Student: The target is a bacterial Na+-translocating membrane potential-generating system MpsC domain-containing protein, with this sequence: MTRKTKGQVEAEISQAVVKFELEYMGRGPSDVRTRLLQDMIVVRLQGILTPAERQLVKVEGVELIKQVRAKLLETGKSALKQSMEEITGLSAVSMHADLSTTTGERVILFVMADNVEEKFGGLRR

The starting design is a 64-residue minibinder: DDDDEEDARALRRHQRVLRRLRRRDPPQGRIYAAVAILFQRAPPRDRRFYRNTMRIFIRQAAQQ

In silico complex, binder last:
């Protein structure tokens, strides 16, 4: 019986997010961390702002860059949700995200239809 | 060379969409204008990212 651990699933999700960023977007984050928390998958990405974006923030302000990034992420939302479903075997209900232009960090949160942490971390049986 | 030609094509299409959006939906027009600026200012290692961004945004605009 092949069984993935919570840590293995978290690593697999991080790898899928890096792959998505590289192949779909053409640029990957410098670091990705994933946690399964109850019915949520929380992904923290670092190093997502380009040098050009950091300069443009100084001239045009934070909100425009956030809008560009939000629009781009929204177009890939279905593909990311599908990846979470393929890895976990659970349906993804919703996806939420925000970007800090101060730190260059993004957080993506997936709400799953069931307790994903318990599915992979459970020693209850 | 093939990437340069693809970049030029992508940018031209993006600018046509941008001109339309500036009239119809100014907030979206500003977003598309920012992407064009980012692409033009991007160092070589980030050029693919903004080319892909432009292609994605063009495709999205065509689906309306």
């Amino acid at each position: 019986m092949t069984r993935k651990t919570k840590g293995q699933v978290e690593a697999e999700i991080s790898q899928a997010v890096v792959k998505f960023e590289l192949e779909y977007m053409g640029r990957g984050p410098s670091d990705v961390r994933t946690r399964l928390l109850q019915d949520m998958i929380v992904v923290r990405l670092q190093g997502i702002l380009t040098p050009a974006e950091r300069q443009l923030v100084k001239v045009e302000g934070v909100e425009l860059i956030k809008q560009v990034r939000a629009k781009l992420l929204e177009t890939g939302k279905s593909a990311l949700k599908q990846s979470m479903e393929e890895i976990t075997g659970l349906s993804a209900v919703s996806m939420h995200a925000d970007l800090s232009t101060t730190t260059g960090e993004r957080v993506i949160l997936f709400v799953m239809a069931d307790n994903v942490e318990e599915k992979f971390g459970g020693l209850r049986r | 060379d093939d990437d340069d030609e693809e970049d030029a094509r992508a940018l031209r299409r993006h600018q046509r969409v941008l001109r339309r959006l500036r009239r119809r939906d100014p907030p979206q027009g500003r977003i598309y204008a920012a992407v064009a600026i980012l692409f033009q200012r991007a160092p070589p290692r980030d050029r693919r990212f903004y080319r892909n961004t432009m292609r994605i945004f063009i495709r999205q605009a065509a689906q309306q």

Where do they meet?

Tutor: The binder's second and third helices lie against a mostly helical site. There the target offers nonpolar side chains, including Met25, Leu56, Leu64, Val68 and Leu72, alongside polar ones such as Arg27, Thr50, Glu53, Gln67 and Lys71. All structures and outcomes here come from comparing computed predictions, not from measurements.

Student: What does Asp46Ala do in the binder's third helix?

Tutor: It is predicted to weaken binding. Asp46 forms a salt bridge with target Arg27 and rests against target Thr50. The alanine candidate cannot be placed reliably, plausibly because that charge pairing is gone. The starting sequence remains the working design.

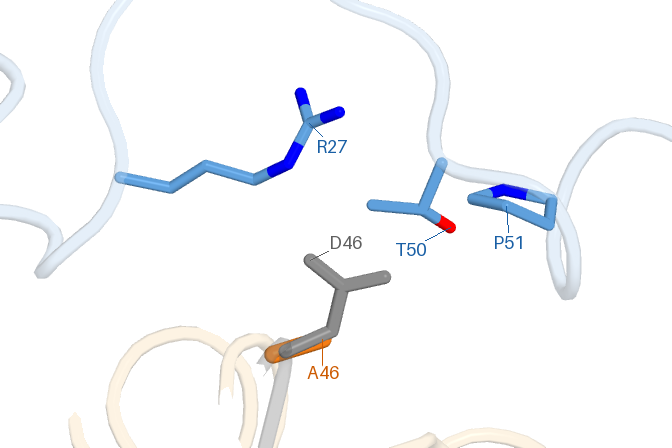
Asp46Ala overlaid on the earlier pose, with the old side chain gray, the new one orange, and target Arg27, Thr50 and Pro51 blue. Dashes in these pictures mark polar contacts in a single prediction; the text counts only contacts that most of the models share.

Student: And Pro27Glu, in the second helix?

Tutor: Predicted affinity rises sharply. Proline makes no consistent contact, whereas glutamate hydrogen-bonds to target Gln67. The gain could come from that bond or from relieving proline's constraint on the backbone. Glu27 enters the working design.

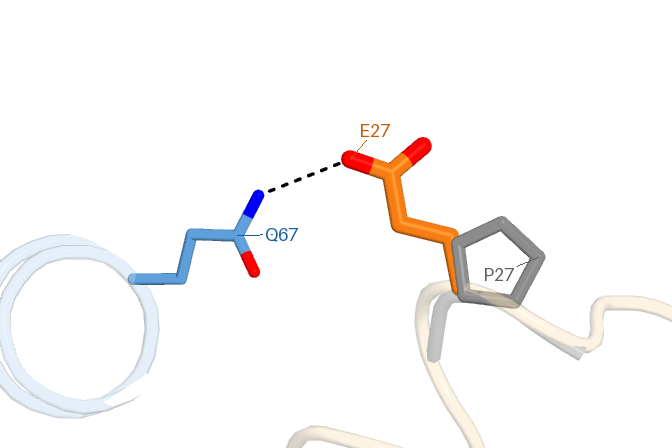
Pro27Glu beside target Gln67.

Student: How does Leu38Met fare, further along that helix?

Tutor: Predicted affinity falls, so leucine stays. Methionine keeps leucine's contacts with target Ala52, Glu53 and Leu56 and adds Ile65. However, binder Tyr50 loses its hydrogen bond and packing with target Glu53, which may outweigh the extra reach.

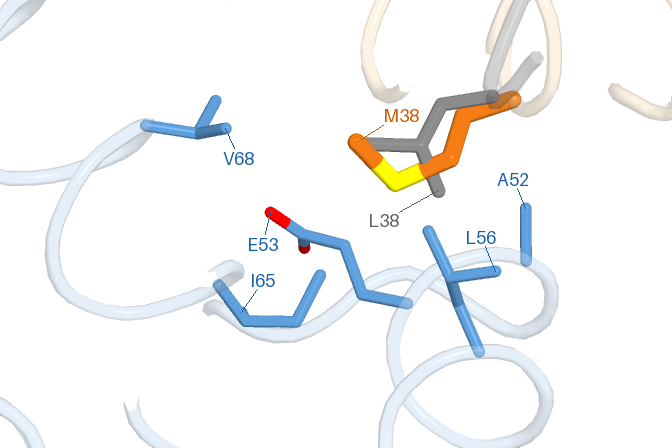
Leu38Met among target Ala52, Glu53, Leu56, Ile65 and Val68.

Student: What about Tyr32Asn, also in the second helix?

Tutor: It is predicted to weaken binding greatly. The tyrosine lies against target Lys71, while asparagine only grazes it. Lysine has a long hydrocarbon stem beneath its charge, which a broad ring probably covers better than a short amide can.

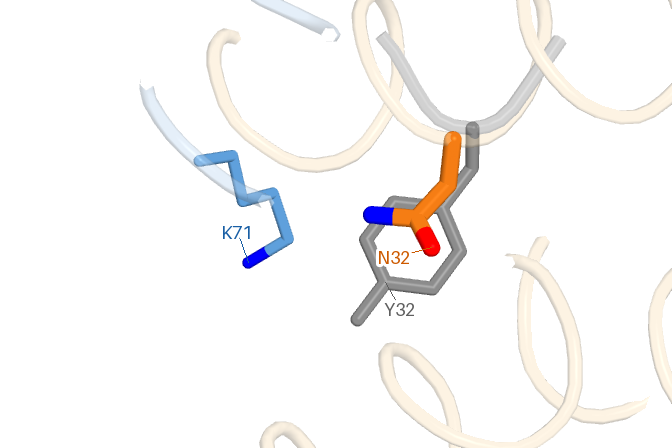
Tyr32Asn beside target Lys71.

Student: What happens with Phe57Leu, in the third helix?

Tutor: Predicted affinity falls steeply. Phe57 presses against target Lys71 and Leu72, and with leucine the binder's position becomes uncertain. Being hydrophobic is apparently not enough here.

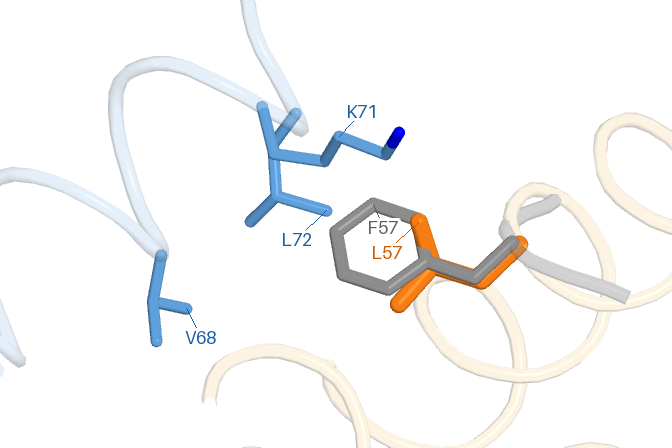
Phe57Leu with target Val68, Lys71 and Leu72.

Student: And Phe57Val?

Tutor: This too is predicted to weaken binding greatly, and no dependable arrangement emerges. Valine is smaller still and less suited to helices, so it probably cannot replace the ring against target Lys71 and Leu72.

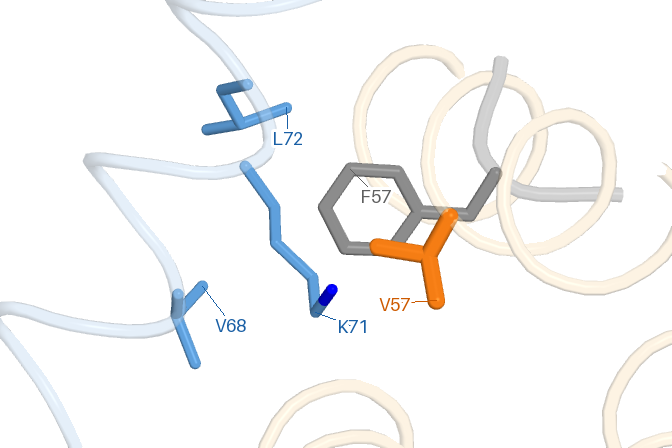
Phe57Val with target Val68, Lys71 and Leu72.

Student: What does Ile31Tyr do in the second helix?

Tutor: Predicted affinity drops sharply. Isoleucine fits against target Gln67 and Val68, while the tyrosine candidate has no trustworthy placement. A bulky ring may crowd this spot.

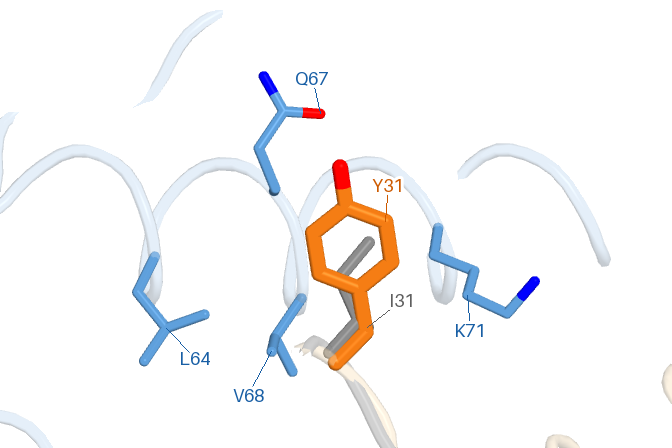
Ile31Tyr among target Leu64, Gln67, Val68 and Lys71.

Student: How about Gln60Met, near the end of the third helix?

Tutor: Predicted affinity is essentially unchanged. Glutamine's hydrogen bond to target Lys71 gives way to nonpolar contact with target Lys71 and Thr75, seemingly an even trade. The working design keeps glutamine.

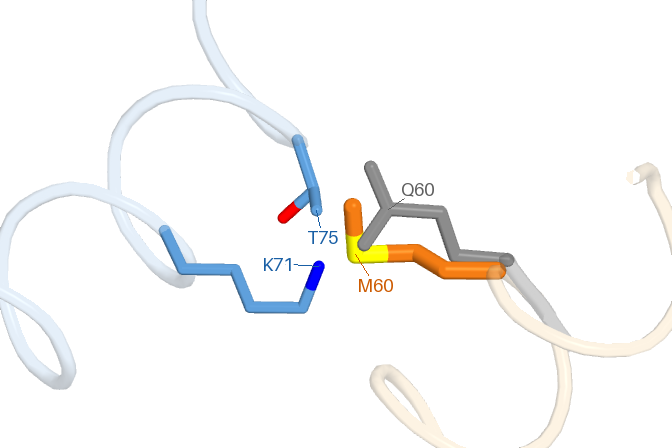
Gln60Met beside target Lys71 and Thr75.

Student: What if Val35Ala, in the second helix, comes with Phe57Arg?

Tutor: The pair is predicted to weaken binding greatly. Val35 normally touches target Val68, and Phe57 covers target Lys71 and Leu72, but this candidate's placement is unreliable. Alanine offers less surface, and arginine would bring positive charge near the lysine. Either or both could be responsible.

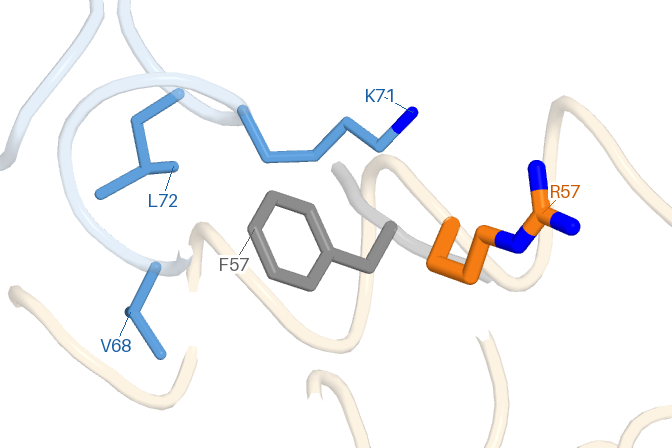
Phe57Arg with target Val68, Lys71 and Leu72.

Student: What does Gln60Glu do?

Tutor: It is predicted to strengthen binding, and joins the working design. The hydrogen bond to target Lys71 disappears, and glutamate rests on target Thr75. Those contacts don't explain the gain, though longer-range attraction to the lysine might, since neutral methionine brings no benefit.

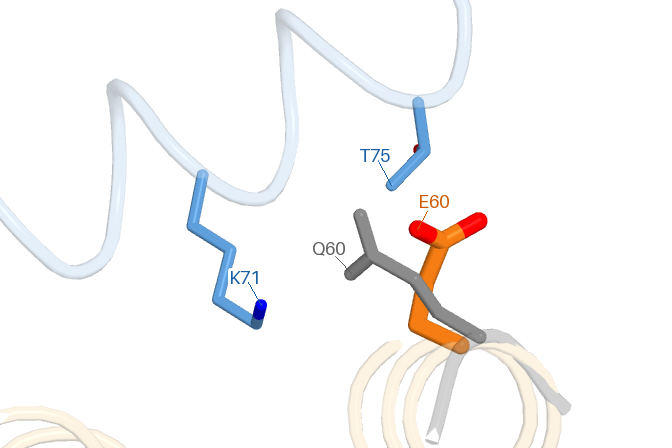
Gln60Glu beside target Lys71 and Thr75.

Student: And Ala10Leu, in the first helix?

Tutor: Predicted affinity rises, so Leu10 is carried forward. Neither residue touches the target consistently, so the contacts offer no explanation. Leucine might steady the binder's own fold, but that is conjecture.

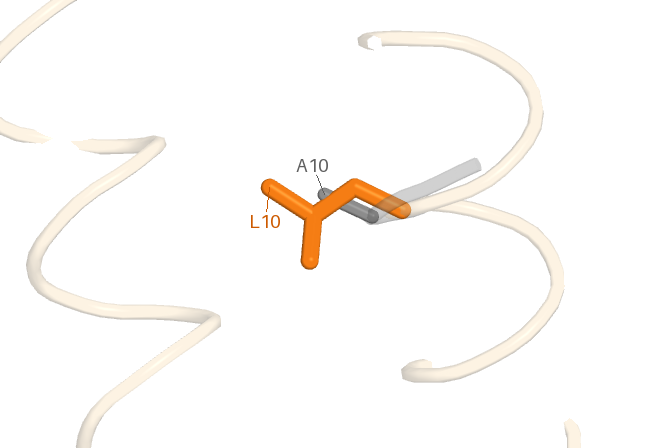
Ala10Leu, with no target residue near enough to draw.

Student: How does Leu38Lys fare?

Tutor: Predicted affinity falls a long way. Leucine nestles against target Ala52, Glu53 and Leu56, whereas lysine leaves the complex poorly defined. Despite the nearby glutamate, burying a charge in this largely nonpolar patch is probably costly.

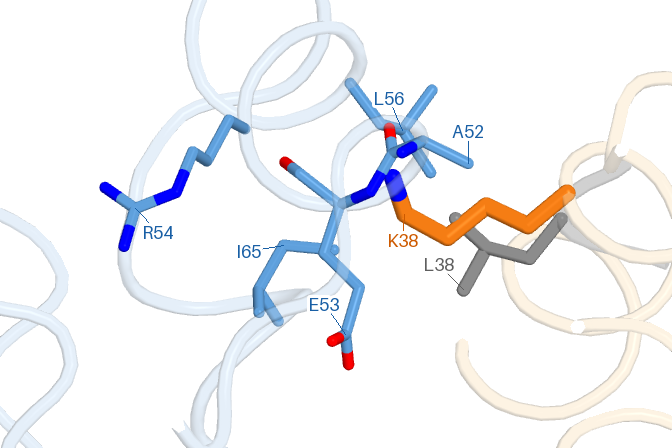
Leu38Lys overlaid on the earlier pose, with target Ala52, Glu53, Arg54, Leu56 and Ile65.

Student: What about Leu38Asp together with Phe49Ile, in the third helix?

Tutor: They are predicted to weaken binding severely, with no reliable fit to inspect. Aspartate would put negative charge near target Glu53. Isoleucine replaces a ring that spans target Met25, Arg27, Thr50, Arg69 and Leu72. Both are plausible liabilities, but this candidate cannot separate them.

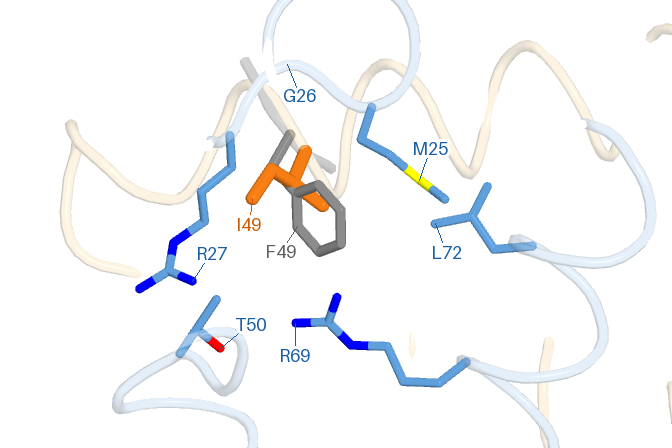
Phe49Ile overlaid on the earlier pose, with target Met25, Gly26, Arg27, Thr50, Arg69 and Leu72.

Student: What comes of Arg41Met, in the second helix?

Tutor: Predicted affinity holds about level. Arginine only brushes target Ala52, and methionine settles against it more fully. Added contact need not bring a gain, and the working design keeps arginine.

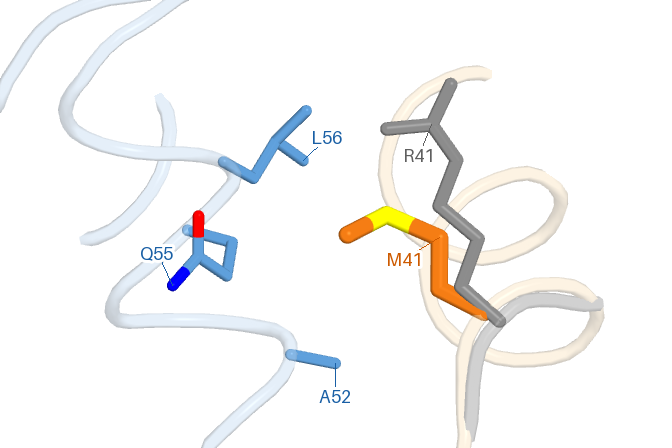
Arg41Met near target Ala52, Gln55 and Leu56.

Student: And Glu27Gln?

Tutor: Predicted binding is much the same, so Glu27 stays. Glutamine loses the hydrogen bond to target Gln67 and hardly reaches it. This suggests that the earlier gain at this position owes more to removing proline than to the bond or the charge.

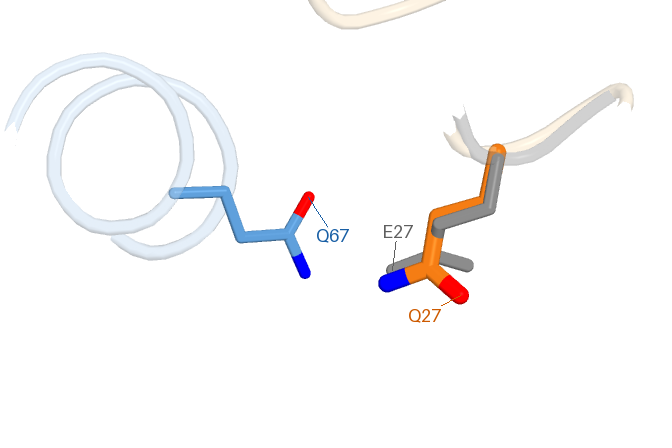
Glu27Gln beside target Gln67.

Student: What does Phe49Trp do?

Tutor: It is predicted to weaken binding greatly. Phenylalanine sits among target Met25, Arg27, Thr50, Arg69 and Leu72, while the tryptophan candidate cannot be positioned with confidence. The pocket may be too tight for a double ring.

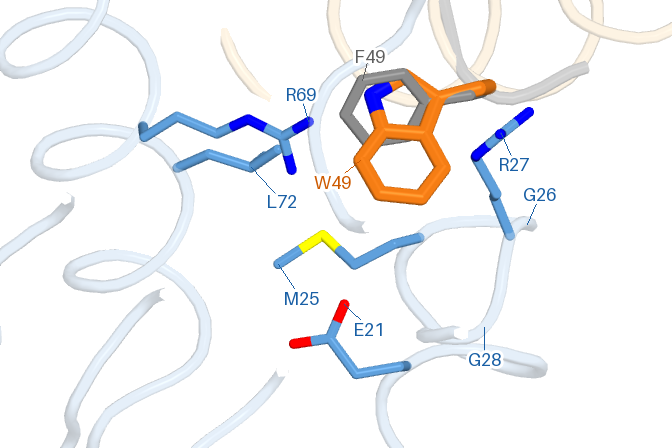
Phe49Trp among target residues including Met25, Arg27, Arg69 and Leu72.

Student: How does Leu38Met fare alongside Tyr50Phe, in the third helix?

Tutor: Predicted affinity rises, and both changes are kept. Met38 again adds target Ile65 to leucine's contacts. Binder Tyr50, which by now contacts only target Thr50, gives up its hydrogen bond there, and phenylalanine lies against target Thr50, Ala52 and Glu53. Binder Asn52 also shifts its hydrogen bond from the backbone of target Met25 to that of Tyr24.

Since Leu38Met alone lowers predicted affinity in an earlier design, losing the hydroxyl may let the two side chains fit together better. But Tyr50Phe is never tried alone and other positions have changed, so neither gets sole credit.

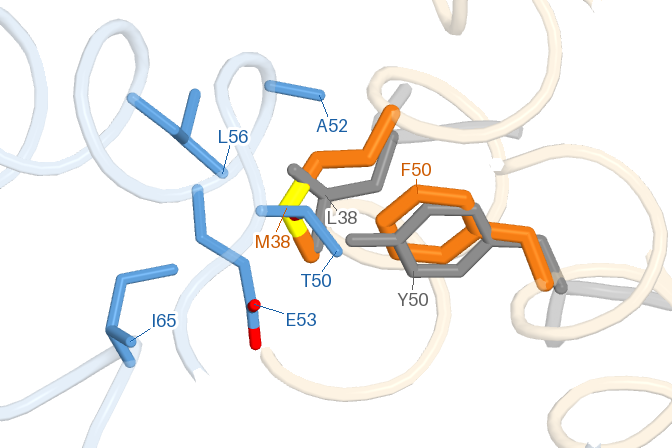
Leu38Met and Tyr50Phe with target Thr50, Ala52, Glu53, Leu56 and Ile65.

Student: Which design is best overall?

Tutor: That last candidate, which carries Ala10Leu, Pro27Glu, Leu38Met, Tyr50Phe and Gln60Glu. Its predicted affinity is far above the starting design's, and its interface is modelled with confidence. Its sequence is: DDDDEEDARLLRRHQRVLRRLRRRDPEQGRIYAAVAIMFQRAPPRDRRFFRNTMRIFIREAAQQ

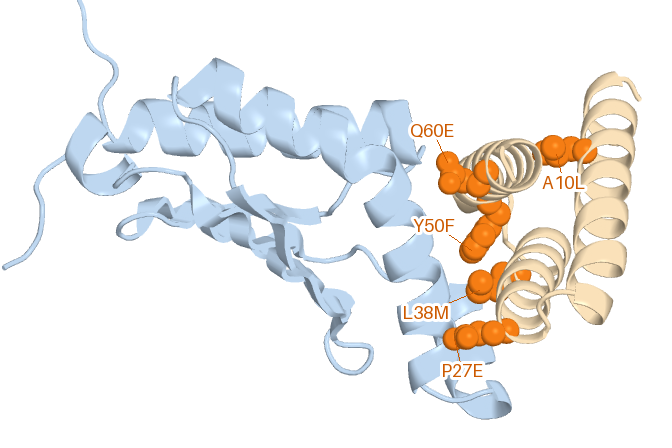
The whole final complex, with the target pale blue, the binder pale orange, and side chains that differ from the start as orange spheres.

Student: So what does this target want from a binder?

Tutor: The predictions favor a closely fitted nonpolar core. On the binder, that means Phe49 in the pocket by target Met25 and Leu72, the rings of Phe57 and Tyr32 against target Lys71, and compact Ile31 against target Val68. Binder position 38 suits an uncharged, hydrophobic side chain: leucine, or methionine when paired with Phe50.

Around that core, they favor Asp46 facing target Arg27, Glu60 near target Lys71 and Thr75, and glutamate or glutamine at binder position 27, with Leu10 away from the interface. They argue against proline at binder position 27, charge at 38, smaller replacements for the rings at 32 and 57, and bulkier side chains at 31 and 49.